Engineer: The target is a tetratricopeptide repeat protein from an Atribacteria bacterium: MKALDLATSSSSPPSGNTGIIIYLNTRIGYIYYEKKKYSQAIKYLEKAEVMSPHYLEAVYYLGLSYDKIGEKEKARKFLSRVIELAPQSEFAQEAEKKLKKFE

The starting nanobody, numbered sequentially rather than by an antibody scheme, is: EVQLLESGGGLVQPGGSLRLSCAASGREFFIFQVGWFRQAPGKGREFVATIDPFGGTTYYGDSVKGRFTISRDNSKNTAYLQMNSLRAEDTAVYYCAAWDGAVISSVSLKYVSYWGQGTQVTVSS

Backbone model:
């Protein structure tokens, strides 16, 4: 349920050296997010997102982080992408809840 | 300001062991991929070992594989290089290196964000 242990939810890192790099930078970003250091989280989440714009965990936490720093248009962009990428996922359900509050 | 401070170098006999430490300050240690390079007199810096920000993946240069072990303790903001079965050709200044986040080309000097000042290791009979 509250298993938003994102690193373990995406238990299989992407293949190759590139995939490991995406995973590791996403994990760094997630740790900063949990520490409520959202600008720092964005720095490392964007390193991962630039390499893989479809890496769900990075895109989701980018959306949440941008929301926390008041960048609503960027937050909407990334949260909408989560819904597009994985509409049946728990991440998409949470993204939809967040987007409704932007109204 | 990020600072890397190496320690543990010294004079050792062939076959002996040393443990180098690299203590980091100025930023959270878990963001760093950390590595060691060494430089013998008259030569360029040679890759020795690297470890990912969370300790899960390590890589070693061919000349040290099986003899050296890199590790880290993020609670102490420190990385270590255990050097066993030391040989005369291991004589060098050993430099700690840190990359900001995980990087693809961590076996080269490219994109190293921070360097330590170096610690001398001398292997002599």
């Amino acid at each position: 349920m509250k298993a938003l242990d994102l690193a373990t939810s995406s238990s299989s890192p992407p293949s190759g050296n590139t995939g490991i790099i995406i995973y590791l930078n996403t994990r760094i970003g997630y740790i900063y997010y949990e520490k409520k250091k959202y600008s720092q989280a964005i720095k490392y989440l964007e390193k991962a997102e630039v390499m893989s714009p479809h890496y769900l965990e990075a895109v989701y936490y980018l959306g949440l982080s941008y929301d926390k720093i008041g960048e609503k248009e960027k937050a909407r962009k990334f949260l909408s992408r989560v819904i597009e990428l994985a509409p049946q996922s728990e991440f998409a359900q949470e993204a939809e809840k967040k987007l409704k509050k932007f109204e | 300001e990020v600072q890397l401070l190496e320690s543990g170098g010294g004079l050792v006999q062939p076959g002996g062991s040393l443990r180098l430490s690299c203590a980091a300050s100025g930023r959270e240690f878990f963001i760093f991929q950390v590595g060691w390079f060494r430089q013998a007199p008259g030569k360029g810096r040679e890759f020795v070992a690297t470890i990912d920000p969370f300790g899960g993946t390590t890589y070693y240069g061919d000349s040290v594989k099986g003899r050296f072990t890199i590790s880290r303790d993020n609670s102490k903001n420190t990385a270590y290089l255990q050097m066993n079965s030391l040989r005369a050709e291991d004589t060098a200044v050993y430099y700690c290196a840190a990359w900001d986040g995980a990087v693809i080309s961590s076996v080269s000097l490219k994109y190293v964000s921070y360097w330590g000042q170096g610690t001398q290791v001398t292997v002599s009979s």

Analyst: All structures and outcomes here are computed, with each substitution judged from a model of the interface rather than by measurement.

Engineer: What does I31V/I104A do to the nanobody?

Analyst: It is predicted to bind better and becomes the running best. In CDR1, Val31 keeps isoleucine's packing against the target's Ile28, Tyr32 and Tyr44. In CDR3, Ala104 gives up the target's Met51 and only grazes its Asn17 and Ile21. These contacts don't explain the gain, and neither substitution can be credited alone.

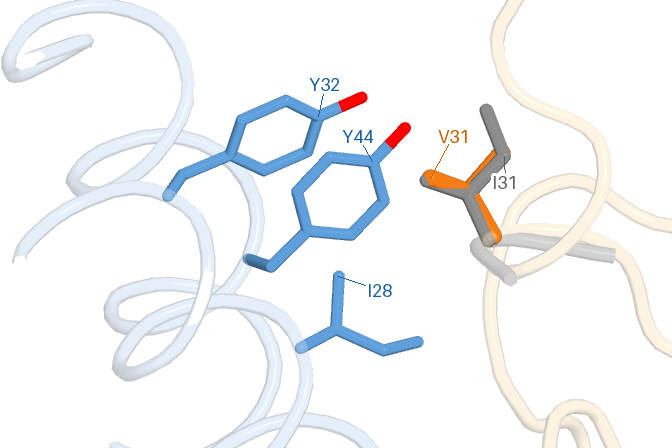
I31V beside the target's Ile28, Tyr32 and Tyr44, with the old side chain gray, the new one orange and target residues blue. Here and below, any dashes link polar atoms that lie close in one sampled model; the text follows the consensus of the predictions, so the two can differ.

Engineer: What about A102G/S108T, both in CDR3?

Analyst: That is expected to hurt badly, and the model finds no reliable pose. Ala102 packs against the target's Ile21 and Leu24 and hydrogen-bonds to its Asn25 through the backbone. Removing the methyl may leave that hydrophobic patch uncovered in this design. Position 108 has no steady contact, but threonine could still contribute.

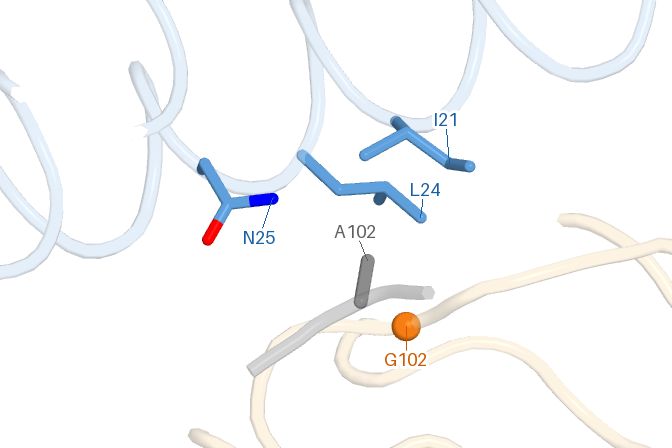
A102G with the target's Ile21, Leu24 and Asn25.

Engineer: And G101L, in the same loop?

Analyst: Predicted binding is about the same, so the running best stays. Gly101 only brushes the target, whereas Leu101 packs on its Leu24 and Ile28 and makes a backbone hydrogen bond to its Asn25. The pose shifts, however, and the binder's Asp100 loses its packing on the target's Tyr44 and its backbone bond to Lys47. Gains and losses may cancel.

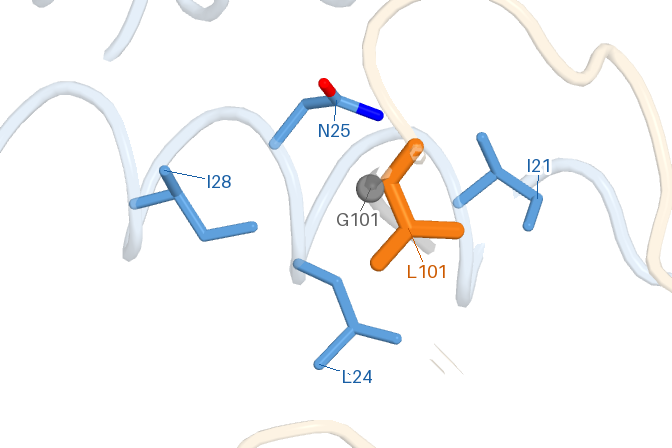
G101L with the target's Ile21, Leu24, Asn25 and Ile28, the old binder overlaid on the new pose.

Engineer: How does F54I/A102I fare?

Analyst: The calculation strongly disfavors it, leaving the binder's placement uncertain. Phe54, in CDR2, spreads over the target's Leu24, Arg27, Ile28 and Ile31. Isoleucine may not cover what a flat ring does, or it may crowd the site that alanine occupies at 102.

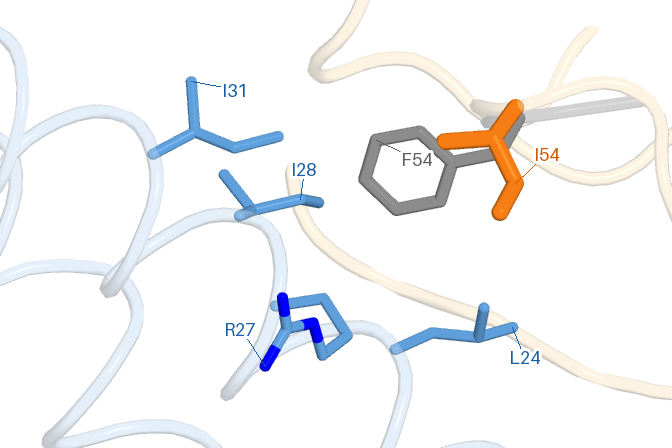
F54I with the target's Leu24, Arg27, Ile28 and Ile31.

Engineer: What happens with E28D/F30V/F54W?

Analyst: It is predicted to bind far more weakly, with no dependable pose. In CDR1, Glu28 contacts the target's Tyr32 and forms a salt bridge with its Lys37, while Phe30 covers its Ile28, Ile31 and Tyr32. Shrinking one aromatic side chain and enlarging the other could spoil the hydrophobic fit, though the three effects can't be separated.

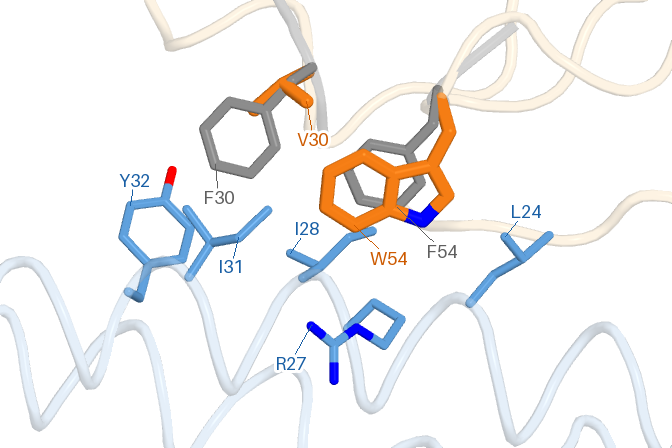
F54W and F30V with the target's Leu24, Arg27, Ile28, Ile31 and Tyr32.

Engineer: Back in CDR3, what of G101P/V103Y?

Analyst: Expect a sharp drop in predicted affinity. The model cannot place this mutant reliably. Gly101 lies near the target's Asn25, Ile28 and Tyr44, and Val103 just reaches its Ile21. Proline restricts the backbone and tyrosine adds bulk, so either might distort the loop.

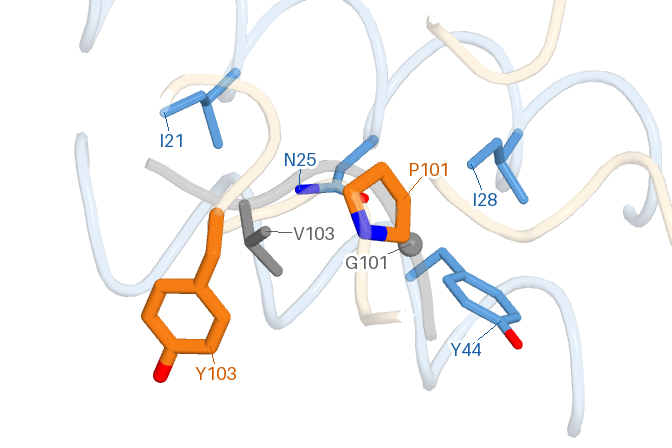
G101P and V103Y with the target's Ile21, Asn25, Ile28 and Tyr44.

Engineer: And the serines of E28S/V31S/G101S?

Analyst: They are expected to hurt greatly, and no convincing pose emerges. Serine lacks Glu28's reach and is a small, polar replacement for Val31, which nestles against the target's Ile28, Tyr32 and Tyr44. Losing that packing is a plausible cause, but it isn't isolated.

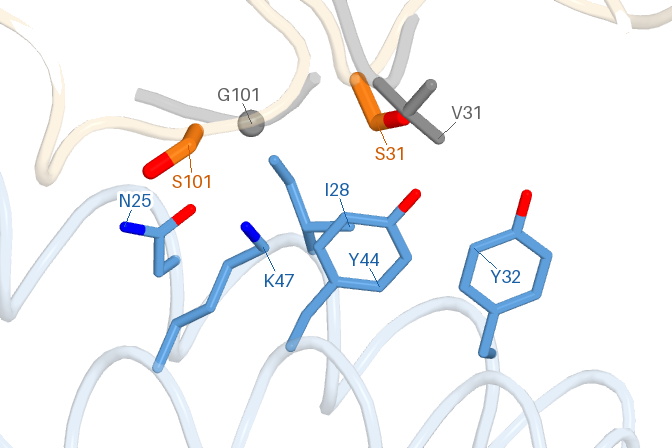
V31S and G101S with the target's Asn25, Ile28, Tyr32, Tyr44 and Lys47.

Engineer: How about E28F/V103Y?

Analyst: This mutant is predicted to bind much worse, with its pose unresolved. Phenylalanine cannot make Glu28's side-chain hydrogen bond to the target's Tyr32. The binder's Tyr103 also recurs from an earlier disfavored mutant, so both are suspects.

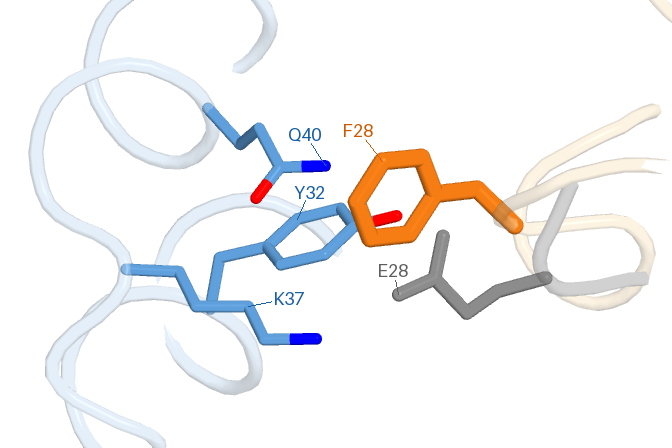
E28F with the target's Tyr32, Lys37 and Gln40.

Engineer: What does F30T/A102S give?

Analyst: A large expected loss of affinity, and no trustworthy pose. Both substitutions bring hydroxyls to hydrophobic contacts: position 30 faces the target's Ile28, Ile31 and Tyr32, and position 102 its Ile21 and Leu24. Burying polar groups there is probably costly, and threonine also covers less than phenylalanine.

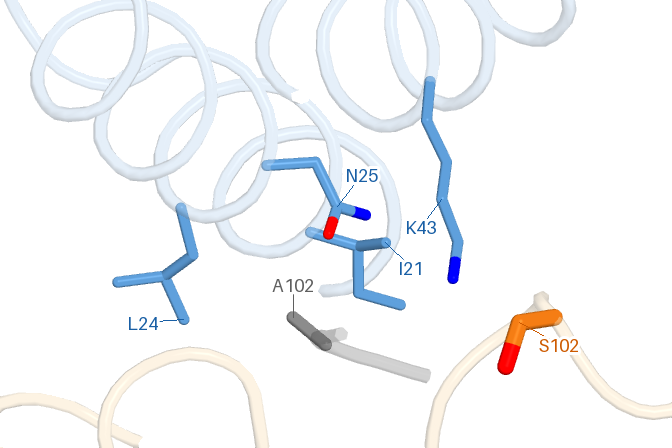
A102S with the target's Ile21, Leu24, Asn25 and Lys43.

Engineer: And F30W/P53Y?

Analyst: It is heavily disfavored by the calculation, which settles on no clear pose. Phe30 and CDR2's Pro53 both rest on the target's Ile28. Larger rings may overcrowd that spot, and replacing proline may loosen the loop.

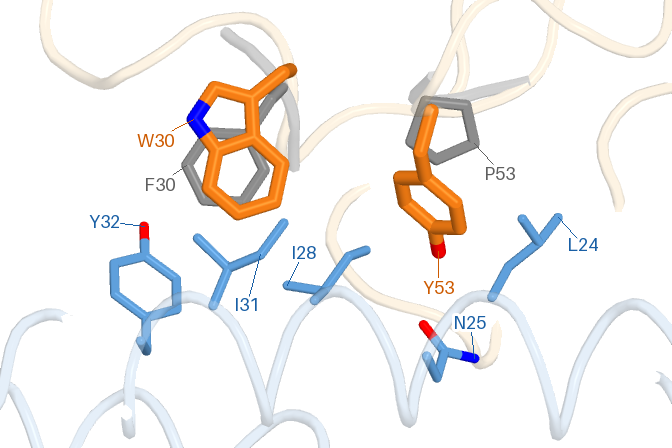
F30W and P53Y with the target's Leu24, Asn25, Ile28, Ile31 and Tyr32.

Engineer: What comes of D52G/P53A/V103Y?

Analyst: The prediction is far weaker binding, without a credible pose. The binder's Asp52 and Pro53 pack on the target's Leu24 and Ile28, respectively, so trimming them could cost both contact and CDR2 rigidity. With Tyr103 present again, the cause stays ambiguous.

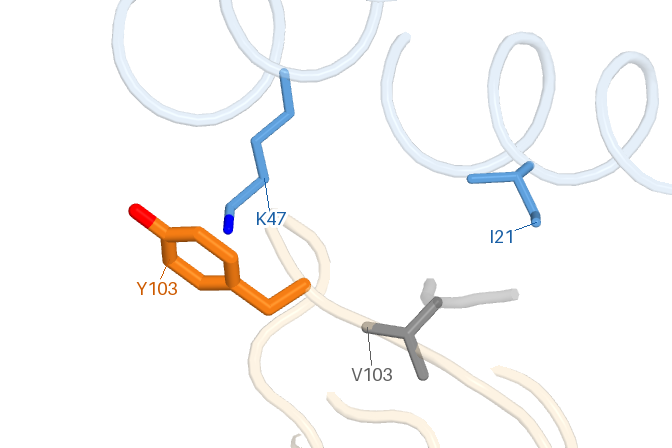
V103Y with the target's Ile21 and Lys47.

Engineer: What about V31L alone?

Analyst: It is expected to reduce affinity severely, and the pose becomes uncertain. Valine and the original isoleucine both fit against the target's Ile28, Tyr32 and Tyr44, and both branch at the beta carbon. Leucine branches one carbon farther out, which suggests that this site demands a particular shape as well as hydrophobicity.

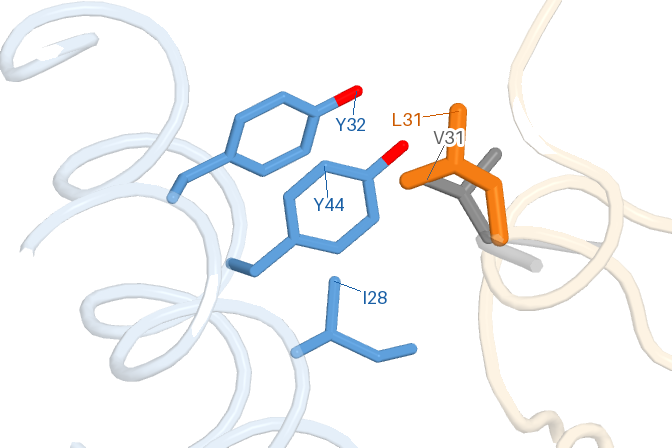
V31L with the target's Ile28, Tyr32 and Tyr44.

Engineer: How does CDR1 take R27H/E28Y?

Analyst: That pair is predicted to bind much more weakly, with no reliable placement. The binder's Arg27 hydrogen-bonds to the target's Tyr44, despite sitting near the like-charged Lys43. Histidine may not reach that partner, and tyrosine may be too bulky to reproduce Glu28's bond to the target's Tyr32.

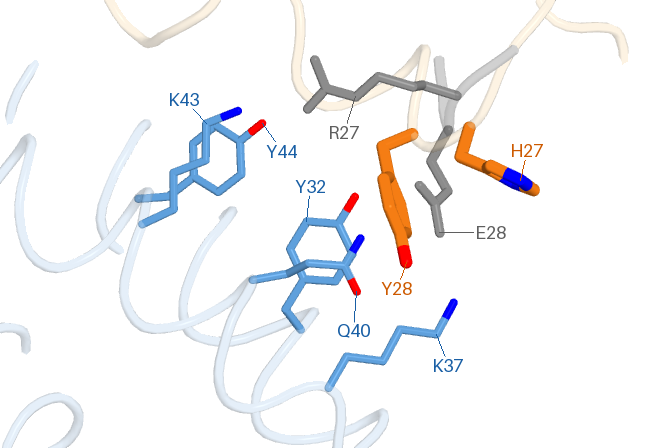
E28Y and R27H with the target's Tyr32, Lys37, Gln40, Lys43 and Tyr44.

Engineer: What about G101L/A102G together?

Analyst: This is predicted to bind more tightly and becomes the running best. Leu101 packs on the target's Leu24 and Ile28, and both new residues make backbone hydrogen bonds to its Asn25. As the pose shifts, the binder's Val103 and Ala104 take over from Asp100 in backbone bonding to the target's Lys47, and Pro53 moves from the target's Ile28 to its Leu24.

G101L alone is neutral, so glycine helps in this setting, unlike in A102G/S108T. Perhaps leucine supplies the packing that alanine provided, while glycine lets the loop settle.

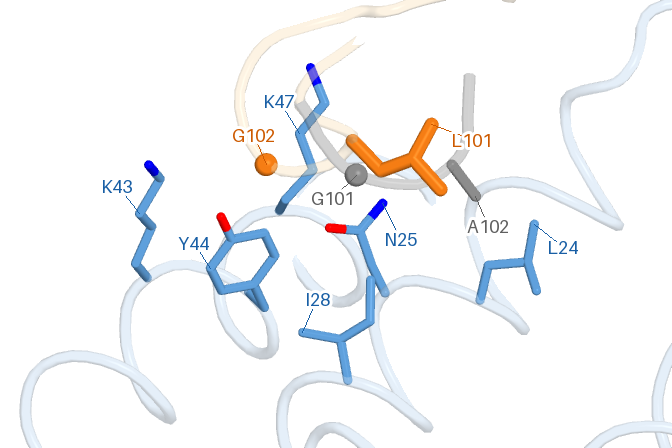
A102G and G101L with the target's Leu24, Asn25, Ile28, Lys43, Tyr44 and Lys47, the old binder overlaid on the new pose.

Engineer: From there, what does F54Y/S105G do?

Analyst: It is expected to hurt substantially, leaving no dependable pose. Tyrosine adds a hydroxyl to the ring lying on the target's Leu24, Arg27, Ile28 and Ile31, where it may fit poorly. Ser105 only skims the target's Ile21, Lys47 and Met51, but glycine there might make CDR3 too flexible.

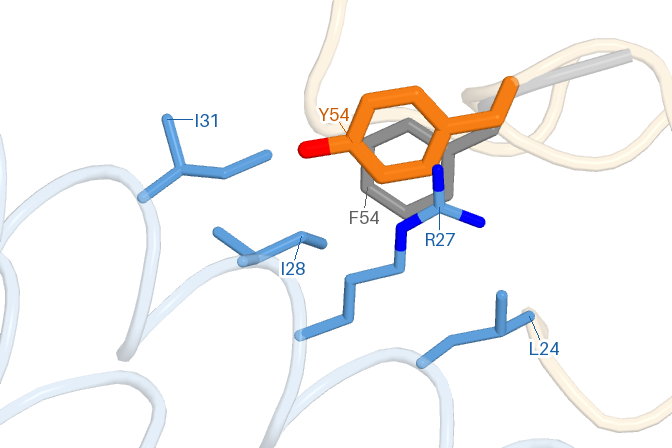
F54Y with the target's Leu24, Arg27, Ile28 and Ile31.

Engineer: And E28D by itself?

Analyst: The calculation favors it, making it the running best. Asp28 keeps the hydrogen bond and packing with the target's Tyr32 but drops the salt bridge to its Lys37, so that bridge appears dispensable. The binder's framework residues Glu46 and Phe47 gain contacts with the target's Ser10, while Ala104 loses its bond to the target's Lys47. These exchanges don't clearly explain the gain, but they suggest that the loss with E28D/F30V/F54W came from the aromatic positions.

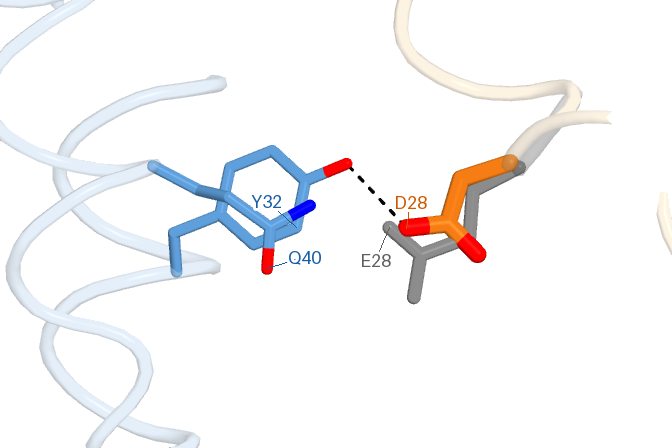
E28D with the target's Tyr32 and Gln40, the old binder overlaid on the new pose.

Engineer: What about D28N/F30V?

Analyst: It is predicted to bind far worse. Asn28 still hydrogen-bonds to the target's Tyr32 but no longer packs on it, and Val30 makes no steady contact. The binder's Arg27 and Val31 also lose the target's Tyr44. Phe30 may therefore anchor much of CDR1, although the lost charge at 28 could matter too.

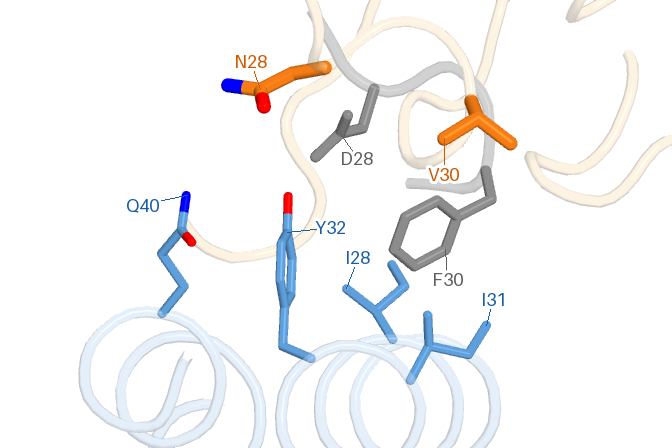
D28N and F30V with the target's Ile28, Ile31, Tyr32 and Gln40.

Engineer: And R27Q/Y59D/V107F?

Analyst: This mutant is expected to enhance affinity and becomes the running best. Gln27 keeps the hydrogen bond to the target's Tyr44 without placing a positive charge near its Lys43. In CDR2, Asp59 gives up tyrosine's contact with the target's Pro14. In CDR3, Phe107 packs on the target's Ile21, whereas valine touched its Pro13.

The binder's Leu101 also reaches that Ile21, Ala104 regains its bond to the target's Lys47, and the framework contacts with the target's Ser10 disappear. Less repulsion and more packing are both plausible reasons, but no substitution is isolated.

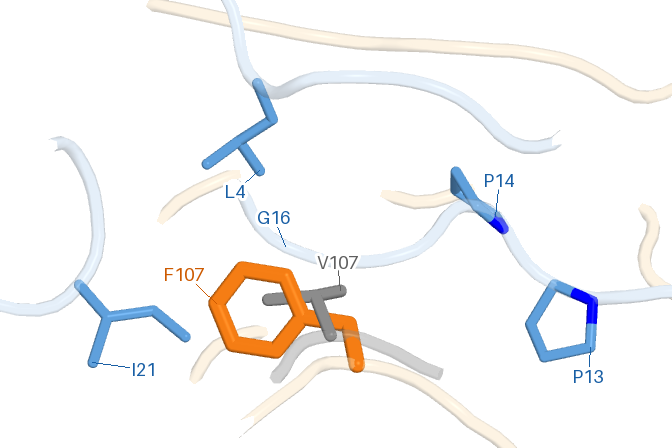
V107F with the target's Leu4, Pro13, Pro14, Gly16 and Ile21.

Engineer: Which design is best overall?

Analyst: That last mutant, carrying R27Q/E28D/I31V/Y59D/G101L/A102G/I104A/V107F. It is predicted to bind far better than the start, with a confidently modelled interface: EVQLLESGGGLVQPGGSLRLSCAASGQDFFVFQVGWFRQAPGKGREFVATIDPFGGTTDYGDSVKGRFTISRDNSKNTAYLQMNSLRAEDTAVYYCAAWDLGVASSFSLKYVSYWGQGTQVTVSS

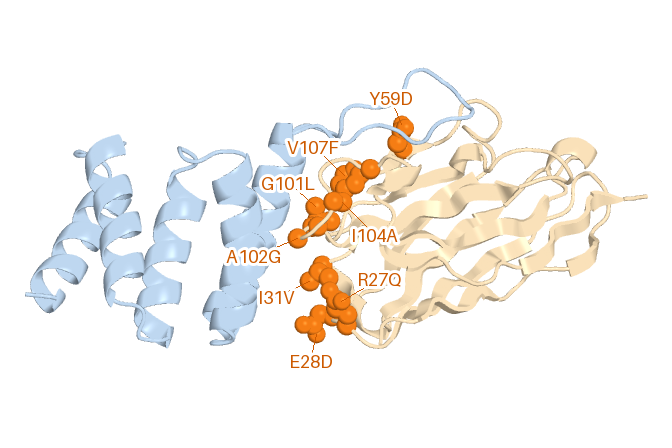
The final complex, with the target pale blue, the binder pale orange and side chains that differ from the start as orange spheres.

Engineer: So what does this target want from a binder?

Analyst: The predictions favor closely fitted hydrophobic cover over the target's helical Ile21, Leu24, Ile28, Ile31, Tyr32 and Tyr44. On the binder, that means phenylalanine at 30 and 54, a beta-branched hydrophobe at 31, and leucine at 101 paired with glycine at 102. Phe107, Asp52 and Pro53 add to that cover.

Around it, the favored design has polar partners. Gln27 bonds to the target's Tyr44, Asp28 to its Tyr32, and Asp100 to its Lys43 and Tyr44. The CDR3 backbone engages the target's Asn25 and Lys47, with Ser105 also bonding to that lysine.

The predictions argue most directly against leucine at the binder's position 31. They also disfavor mutants that replace either central phenylalanine, put hydroxyls on the hydrophobic patch, or add aromatic bulk at 28, 53 or 103, although those warnings all come from combined substitutions.